# Fitting a minibinder to a DUF2185 domain-containing protein

The surface this binder covers is made mostly of loops, with a few helical residues and a bit of strand. It mixes small hydrophobic side chains, glycine backbone and scattered charges, and belongs to a DUF2185 domain-containing protein from a Xanthomonadales bacterium.

Target sequence: MSSKPFRLQPEQLRPIVVGYGGGIATDRIMKDGARIGYCYREHPDSAVDSGWRFFAGDESQAYVDDPTHLAYYDLNTIANYDPDIVTVIESGVGEAFERDASGQWVAIKD

The binder has 78 residues and meets the target with two helices.

Starting binder: SFLLYGKLTKEQKKQIEQIEKNAEEAAEMVIKRLEKLKKELPEKDFEEAAVITLNSYHNVMLELLELYIEIMKEAAKN

Folding the sequences together gives this model.
């Protein structure tokens, strides 16, 4: 789903959540290696889009408003960067989560 | 290819073996997911979910292939 360069090493790309479609993640996560700090699920944009959107949580509004800082990835790719999304991936459209200081996903109201 | 197998380092052989295992596990996960979706969803909804599932599988397999190709390119230099 993404044409961006792959940064994982061959032994690091594991099947974690195969078959769940794709989502959007910022370059703070996928290029800079930041941990995911915030995510939400919105209505899918296409048949292959899960609706999931992932952010490190430290992005400025200007950063995320620049579309060159975001891309679509298969959810399995995103999970290899942060496997803890497995605990939220089945949540429905409209759900949002933030990661607390201990690293656990906490549901938040939108 | 088998023509480059003798050029693979021990580490490159281990990486290829892991890619092969990951590809096998991904296929197993997709089969299980499709079976679950077929049981849980009406036929029309299952057909839509299956397209998403198979497209996601295809993309995961392409990512694994890209990693394999990079190893083989490096091995060609050995």
């Amino acid at each position: 789903m993404s044409s961006k360069p792959f940064r994982l090493q061959p032994e690091q790309l594991r099947p974690i959540v195969v078959g769940y479609g794709g989502g959007i993640a910022t370059d703070r996560i996928m290029k800079d290696g930041a941990r995911i700090g915030y995510c939400y699920r919105e209505h899918p944009d296409s048949a292959v889009d899960s609706g999931w959107r992932f952010f490190a949580g430290d992005e400025s509004q200007a950063y995320v408003d620049d579309p060159t800082h975001l891309a679509y990835y298969d959810l399995n790719t995103i999970a290899n960067y942060d496997p803890d999304i497995v605990t939220v991936i089945e949540s429905g459209v409209g759900e949002a989560f933030e990661r607390d200081a201990s690293g656990q996903w906490v549901a938040i109201k939108d | 290819s088998f023509l480059l197998y003798g050029k693979l380092t021990k580490e490159q052989k281990k990486q290829i073996e892991q890619i092969e295992k990951n590809a096998e596990e991904a296929a197993e996960m997709v089969i299980k997911r499709l079976e679950k979706l077929k049981k849980e969803l009406p036929e029309k909804d299952f057909e839509e979910a299956a397209v998403i599932t198979l497209n996601s599988y295809h993309n995961v397999m392409l990512e694994l292939l890209e990693l394999y190709i990079e190893i083989m390119k490096e091995a060609a230099k050995n």

All structures and binding outcomes here are computed, and none has been tested by experiment. Each mutant is built from, and compared with, the best design so far, called the incumbent. Target residues are marked as such, and all others are the binder's.

## N22D + T53A

Q: Asn22 in helix 1 hydrogen-bonds to the backbone of target Leu13, and Thr53 in helix 2 to that of target Gly19. What happens when they become aspartate and alanine?

A: Predicted affinity rises, and this mutant becomes the incumbent. Both hydrogen bonds go, but Asp22 forms a salt bridge with target Arg14, and Ala53 still rests on target Gly19. Arg33 also pairs with target Glu90. The new charge pairs plausibly outweigh the losses, though neither swap is tested alone.

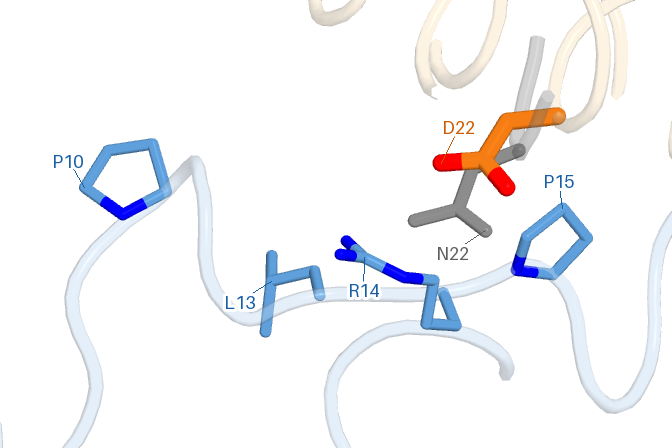
N22D beside target Leu13, Arg14 and Pro15, with the old side chain gray, the new one orange and target residues blue. In every panel, a dashed line is a polar contact in that particular model; some don't hold up in repeat predictions, and the text doesn't count them.

## F2D + L8M + L67G

Q: Loop residues Phe2 and Leu8 have no steady target contact, while Leu67 in helix 2 lies against target Pro10 and Glu11. What does swapping all three do?

A: Computed binding is about level, so the incumbent stays. Gly67 only grazes the target, while Val60 picks up target Val18 and Asn76. The leucine's packing may be dispensable, or offset elsewhere.

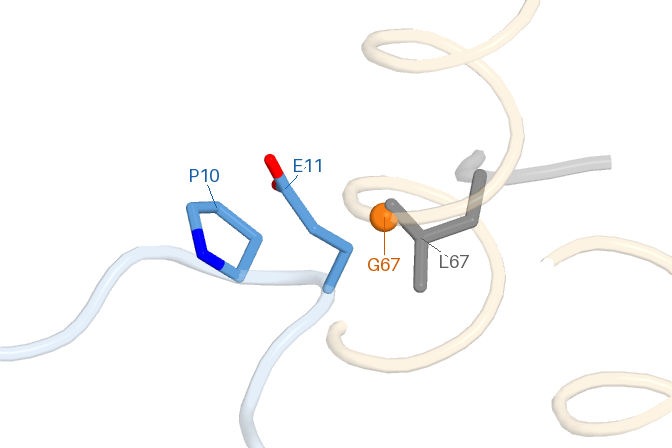
L67G near target Pro10 and Glu11.

## E25M + S56G + E63Q

Q: Glu25 touches target Pro15, Ser56 hydrogen-bonds to target Asp74 and the Gly19 backbone, and Glu63 skims target Leu13 and Thr77. How does this trio fare?

A: Predicted affinity falls sharply. Met25 and Gln63 make much the same contacts as before, but Gly56 loses both hydrogen bonds, making the missing serine the likeliest cause.

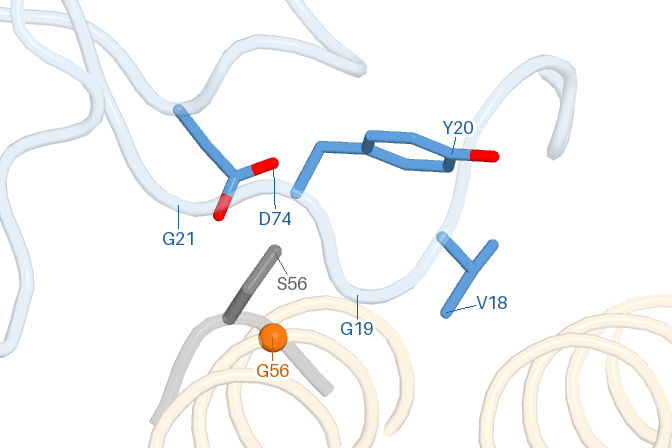
S56G with target Gly19, Gly21 and Asp74.

## D22N + M29Q + A53T

Q: Asp22 pairs with target Arg14, Ala53 sits on target Gly19, and Met29 covers target Pro15, Ile16 and Val18. What if 22 and 53 revert while 29 becomes glutamine?

A: The mutant is disfavored by the calculation. All three new residues hydrogen-bond to target backbone, yet the salt bridges of Asp22 and Arg33 disappear. Those pairs seem to be worth more.

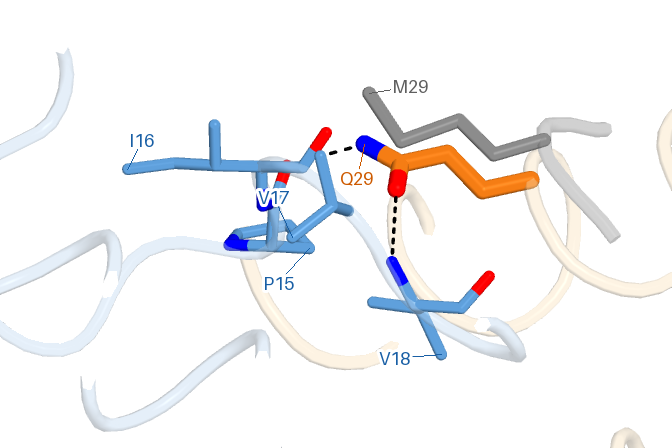
M29Q along target Pro15 through Val18.

## A53F + Y57L

Q: In helix 2, Ala53 meets target Gly19 and Tyr57 meets target Val18. Do phenylalanine and leucine suit these spots?

A: The mutant is far less likely to bind, by the model, and has no reliable placement. A ring at 53 may not fit so close to the target backbone, though Leu57 could share the blame.

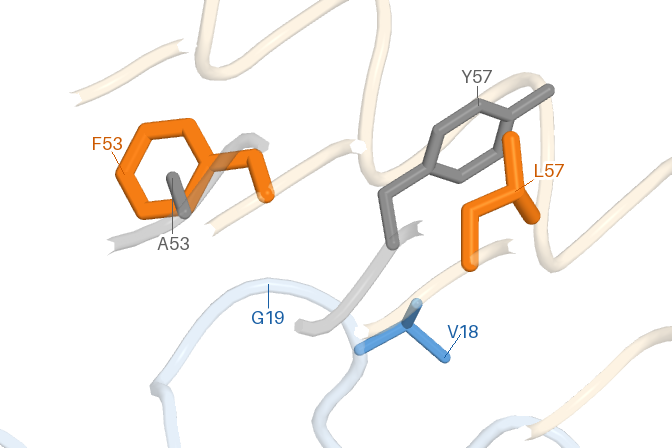
A53F + Y57L near target Val18 and Gly19.

## R33Y + E63L

Q: Arg33 in helix 1 lies across target Gly19 and Tyr20 and pairs with target Glu90, while Glu63 makes only glancing contact. What do two less polar side chains bring?

A: Computed binding goes down steeply. Tyr33 keeps the packing but cannot form the salt bridge, a probable cost. Leu63 merely brushes target Leu13.

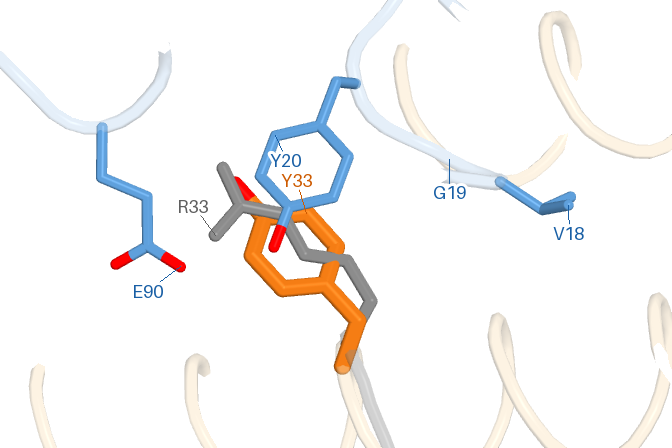
R33Y with target Gly19, Tyr20 and Glu90.

## R33N + E63S

Q: What if the same two residues, one paired with target Glu90 and one skimming target Leu13, become small and polar?

A: Predicted affinity decreases. The binder shifts, with Asn33 hydrogen-bonding to the backbone of target Val18 and Ser63 to that of target Glu11 and Leu13. These bonds apparently do not make up for the lost charge pair and disturbed packing.

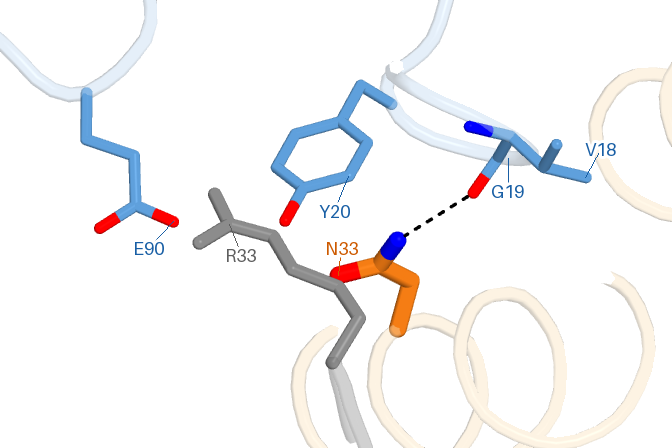
R33N with target Val18, Tyr20 and Glu90.

## E25V + R33T + A53L

Q: Glu25 rests on target Pro15, while Arg33 and Ala53 both touch target Gly19. How do three branched side chains do here?

A: The calculation strongly disfavors them and finds no dependable pose. Losing the arginine and crowding position 53 are both plausible causes, but no contacts are available to decide.

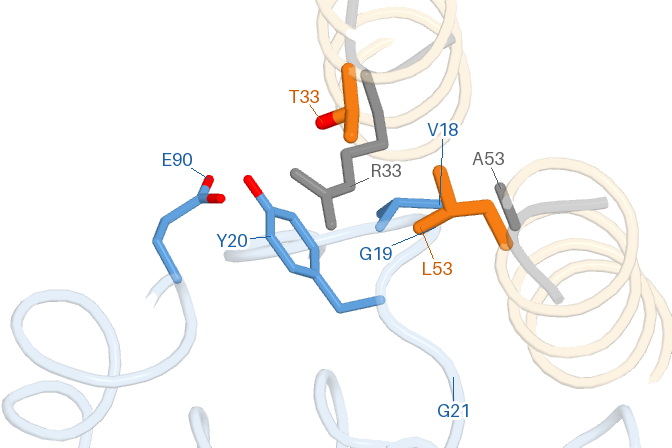
R33T + A53L overlaid on the earlier pose, near target Gly19, Tyr20 and Glu90.

## D22N + A26V + L67F

Q: Asp22 pairs with target Arg14, Ala26 touches target Pro15 and Val18, and Leu67 touches target Pro10 and Glu11. What comes of trading a charge while enlarging two hydrophobic residues?

A: Computed binding goes down. Val26 keeps the alanine's partners, and Phe67 spreads over target Leu8, Gln9, Pro10 and Leu13. Asn22 gives up the salt bridge, which the wider packing seemingly cannot replace.

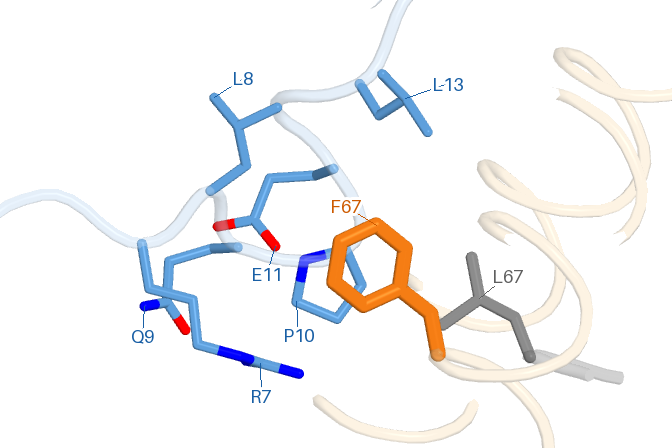
L67F among target Leu8, Gln9, Pro10 and Leu13.

## M29Q + L67G + E70N

Q: Met29 covers target Pro15, Ile16 and Val18, Leu67 meets target Pro10 and Glu11, and Glu70 in helix 2 has no steady partner. What is the combined effect of these swaps?

A: Predicted affinity increases, and the mutant takes over as incumbent. Gln29 keeps the packing and hydrogen-bonds to the backbone of target Pro15 and Val18. Gly67 makes little contact, but Asn70 hydrogen-bonds to target Glu11, and Glu63 now bonds to target Thr77.

M29Q appeared earlier in a disfavored mutant that lacked the salt bridges of Asp22 and Arg33. Here both survive, so the added hydrogen bonds may be a net gain.

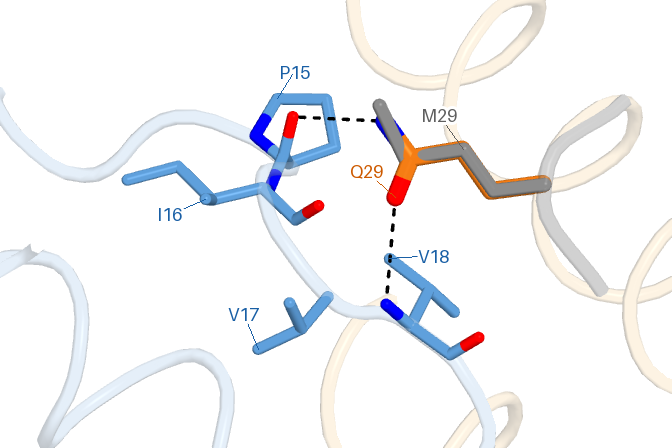
M29Q beside target Pro15, Ile16 and Val18.

## V60A + E63R

Q: In helix 2, Val60 contacts target Val18 and Asn76, and Glu63 hydrogen-bonds to target Thr77. What follows from shrinking one and reversing the other's charge?

A: The model rates this mutant less likely to bind. Ala60 no longer reaches target Asn76, and Arg63 touches target Leu13 without the hydrogen bond. Either loss could matter.

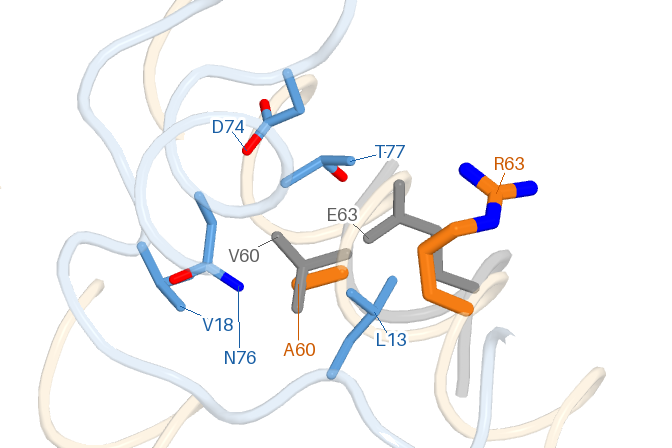
V60A + E63R with target Leu13, Val18, Asn76 and Thr77.

## E25D + R33Y

Q: Glu25 leans on target Pro15, and Arg33 pairs with target Glu90. How does a shorter acid combine with tyrosine?

A: Predicted affinity falls. Both new residues keep the old packing, so the missing salt bridge is the clearest suspect.

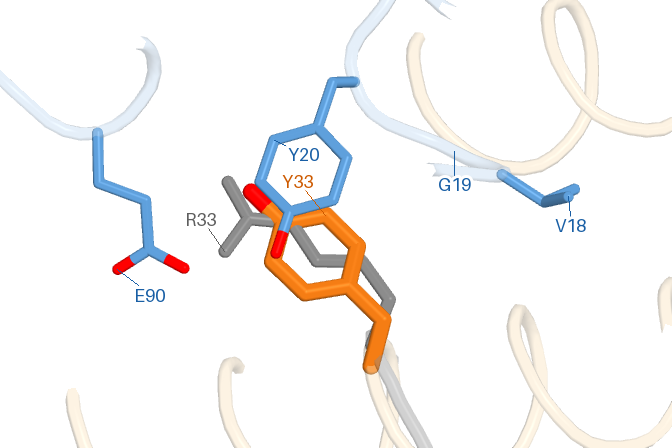
R33Y near target Gly19, Tyr20 and Glu90.

## D22M + Q29S + K36E

Q: Along helix 1, Asp22 pairs with target Arg14, Gln29 bonds to target backbone, and Lys36 pairs with target Glu90. What do these three swaps do?

A: Computed binding goes down a long way. Met22 packs without a salt bridge, and Ser29 loses the hydrogen bonds. Glu36 puts a negative charge beside target Glu90, which also loses Arg33. Repulsion probably compounds the lost bonds.

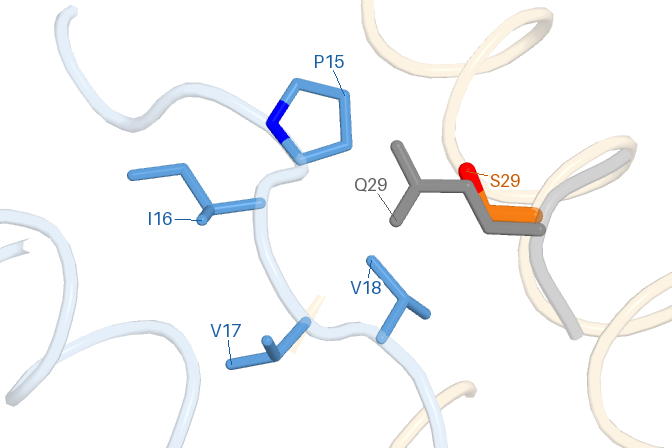
Q29S along target Pro15 through Val18.

## D22E + R33Q

Q: Asp22 and Arg33 form salt bridges with target Arg14 and Glu90, respectively. Can a longer acid and a neutral amide stand in?

A: Predicted affinity decreases greatly. The binder adopts a different pose, in which neither new residue has a steady target contact. The original pairs may help set its position, though Glu22 cannot be judged separately.

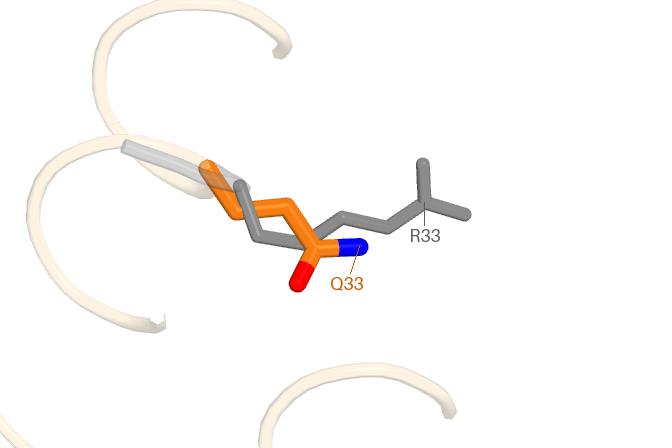
R33Q with the earlier binder overlaid on the mutant's pose, and no target residue drawn.

## R33N + E63Y + N70S

Q: Arg33, Glu63 and Asn70 make polar contacts with target Glu90, Thr77 and Glu11, in that order. How do other polar side chains perform?

A: The mutant is heavily disfavored by the calculation, which cannot place it with confidence. Disturbing three separate anchors may be too much, but that is conjecture.

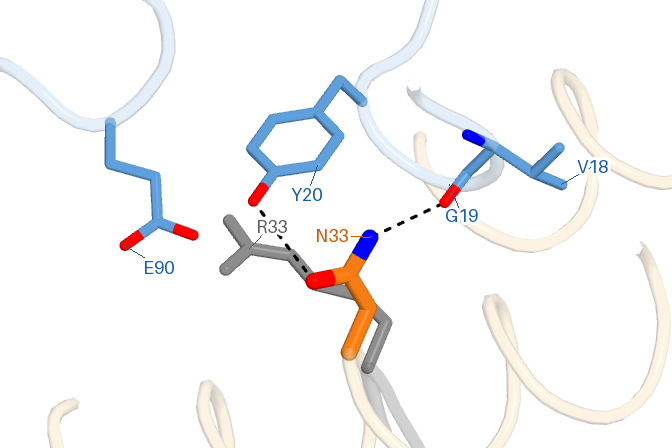
R33N with target Val18, Gly19, Tyr20 and Glu90.

## Y57W + N70Y

Q: Tyr57 touches target Val18, and Asn70 hydrogen-bonds to target Glu11. What do bulkier side chains offer?

A: Computed binding goes down. Trp57 finds no new partner, and Tyr70 lies against target Glu11 without the hydrogen bond. That carboxylate seems better served by a bond than by a ring.

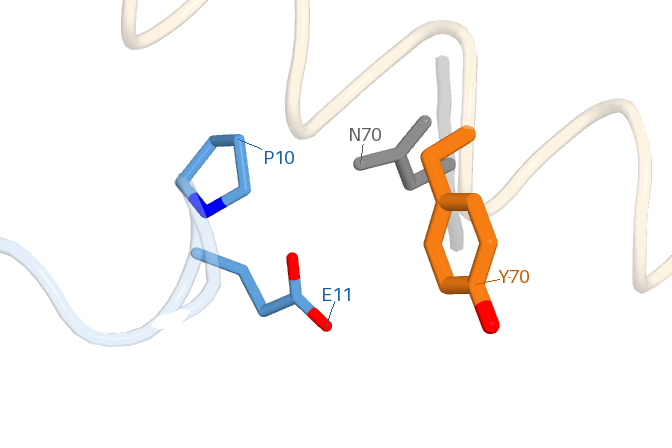
N70Y beside target Pro10 and Glu11.

## Q29S + V30L + R33L

Q: Gln29 bonds to target backbone, Val30 grazes target Val18 and Gly19, and Arg33 pairs with target Glu90. What happens when this stretch of helix 1 is remodelled?

A: Predicted affinity falls markedly. Ser29 touches only target Val18, Leu30 has no steady contact, and Leu33 packs without a charge. Losing the hydrogen bonds and salt bridge together is the likely reason.

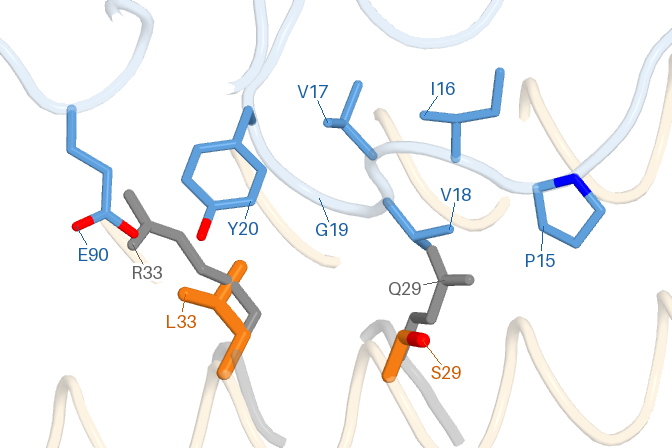
Q29S + R33L with target Pro15, Val18, Tyr20 and Glu90.

## A26I + E74K

Q: Ala26 in helix 1 touches target Val18, while the binder's Glu74 in helix 2 has no steady partner. What do a larger hydrophobic residue and a charge reversal do?

A: The calculation favors this mutant, which becomes the incumbent. Ile26 contacts target Pro15 as well as Val18, and Lys74 forms a salt bridge with target Glu11. Either or both could explain the gain. Valine at 26 was part of a disfavored mutant, but that one also lacked Asp22.

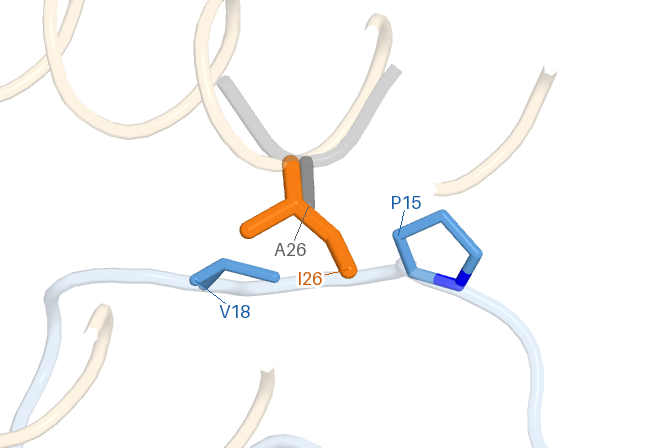
A26I against target Pro15 and Val18.

## Q29K + Y57R + G67L

Q: Gln29 bonds to the backbone of target Pro15 and Val18. Tyr57 only brushes target Val18, as Gly67 does target Pro10 and Glu11. What about two positive charges and a restored leucine?

A: The mutant is much less likely to bind, by the model, and no trustworthy pose emerges. Earlier incumbents accommodated Leu67, so suspicion falls on the charges placed near hydrophobic target Val18.

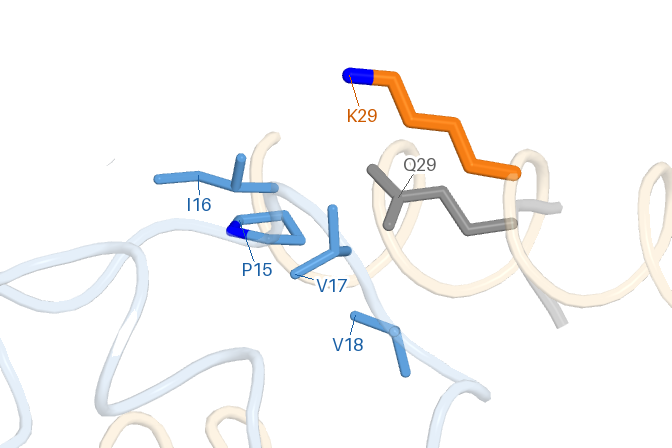
Q29K overlaid on the earlier pose, near target Pro15 through Val18.

## What this target wants

The best design carries N22D + A26I + M29Q + T53A + L67G + E70N + E74K. Its modelled interface is confident, and its predicted binding is far better than that of the starting design.

Final binder: SFLLYGKLTKEQKKQIEQIEKDAEEIAEQVIKRLEKLKKELPEKDFEEAAVIALNSYHNVMLELLEGYINIMKKAAKN

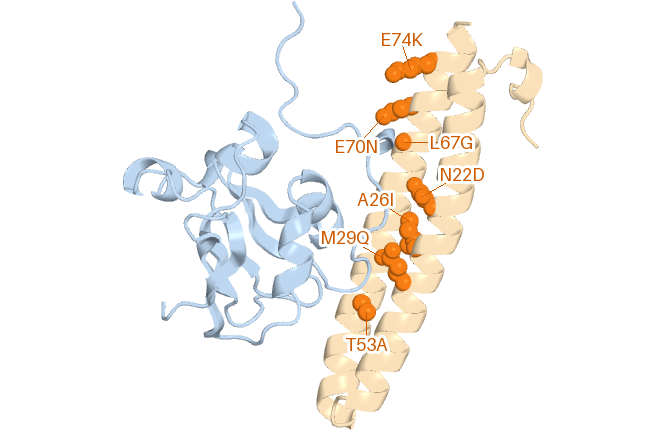
The final complex, with the target pale blue, the binder pale orange and side chains that differ from the start as orange spheres.

Because the swaps come in groups, each position's role is an inference. The predictions favor complementary charges: Asp22 for target Arg14, Arg33 and Lys36 for target Glu90, and Lys74 for target Glu11. Every mutant that replaces Arg33 or Asp22 is disfavored.

They also favor hydrogen bonds that leave those pairs intact: Gln29 to the backbone of target Pro15 and Val18, Ser56 to target Gly19 and Asp74, Glu63 to target Thr77, and Asn70 to target Glu11. Moderate hydrophobic side chains, Ile26, Val30 and Val60, suit the patch around target Val18. Position 53 appears to need a small residue against target Gly19, while 67 can do without a side chain.

The calculations argue against bulk at 53, an acid facing target Glu90, positive charges crowded near target Val18, and trading a salt bridge or hydrogen bond for packing alone.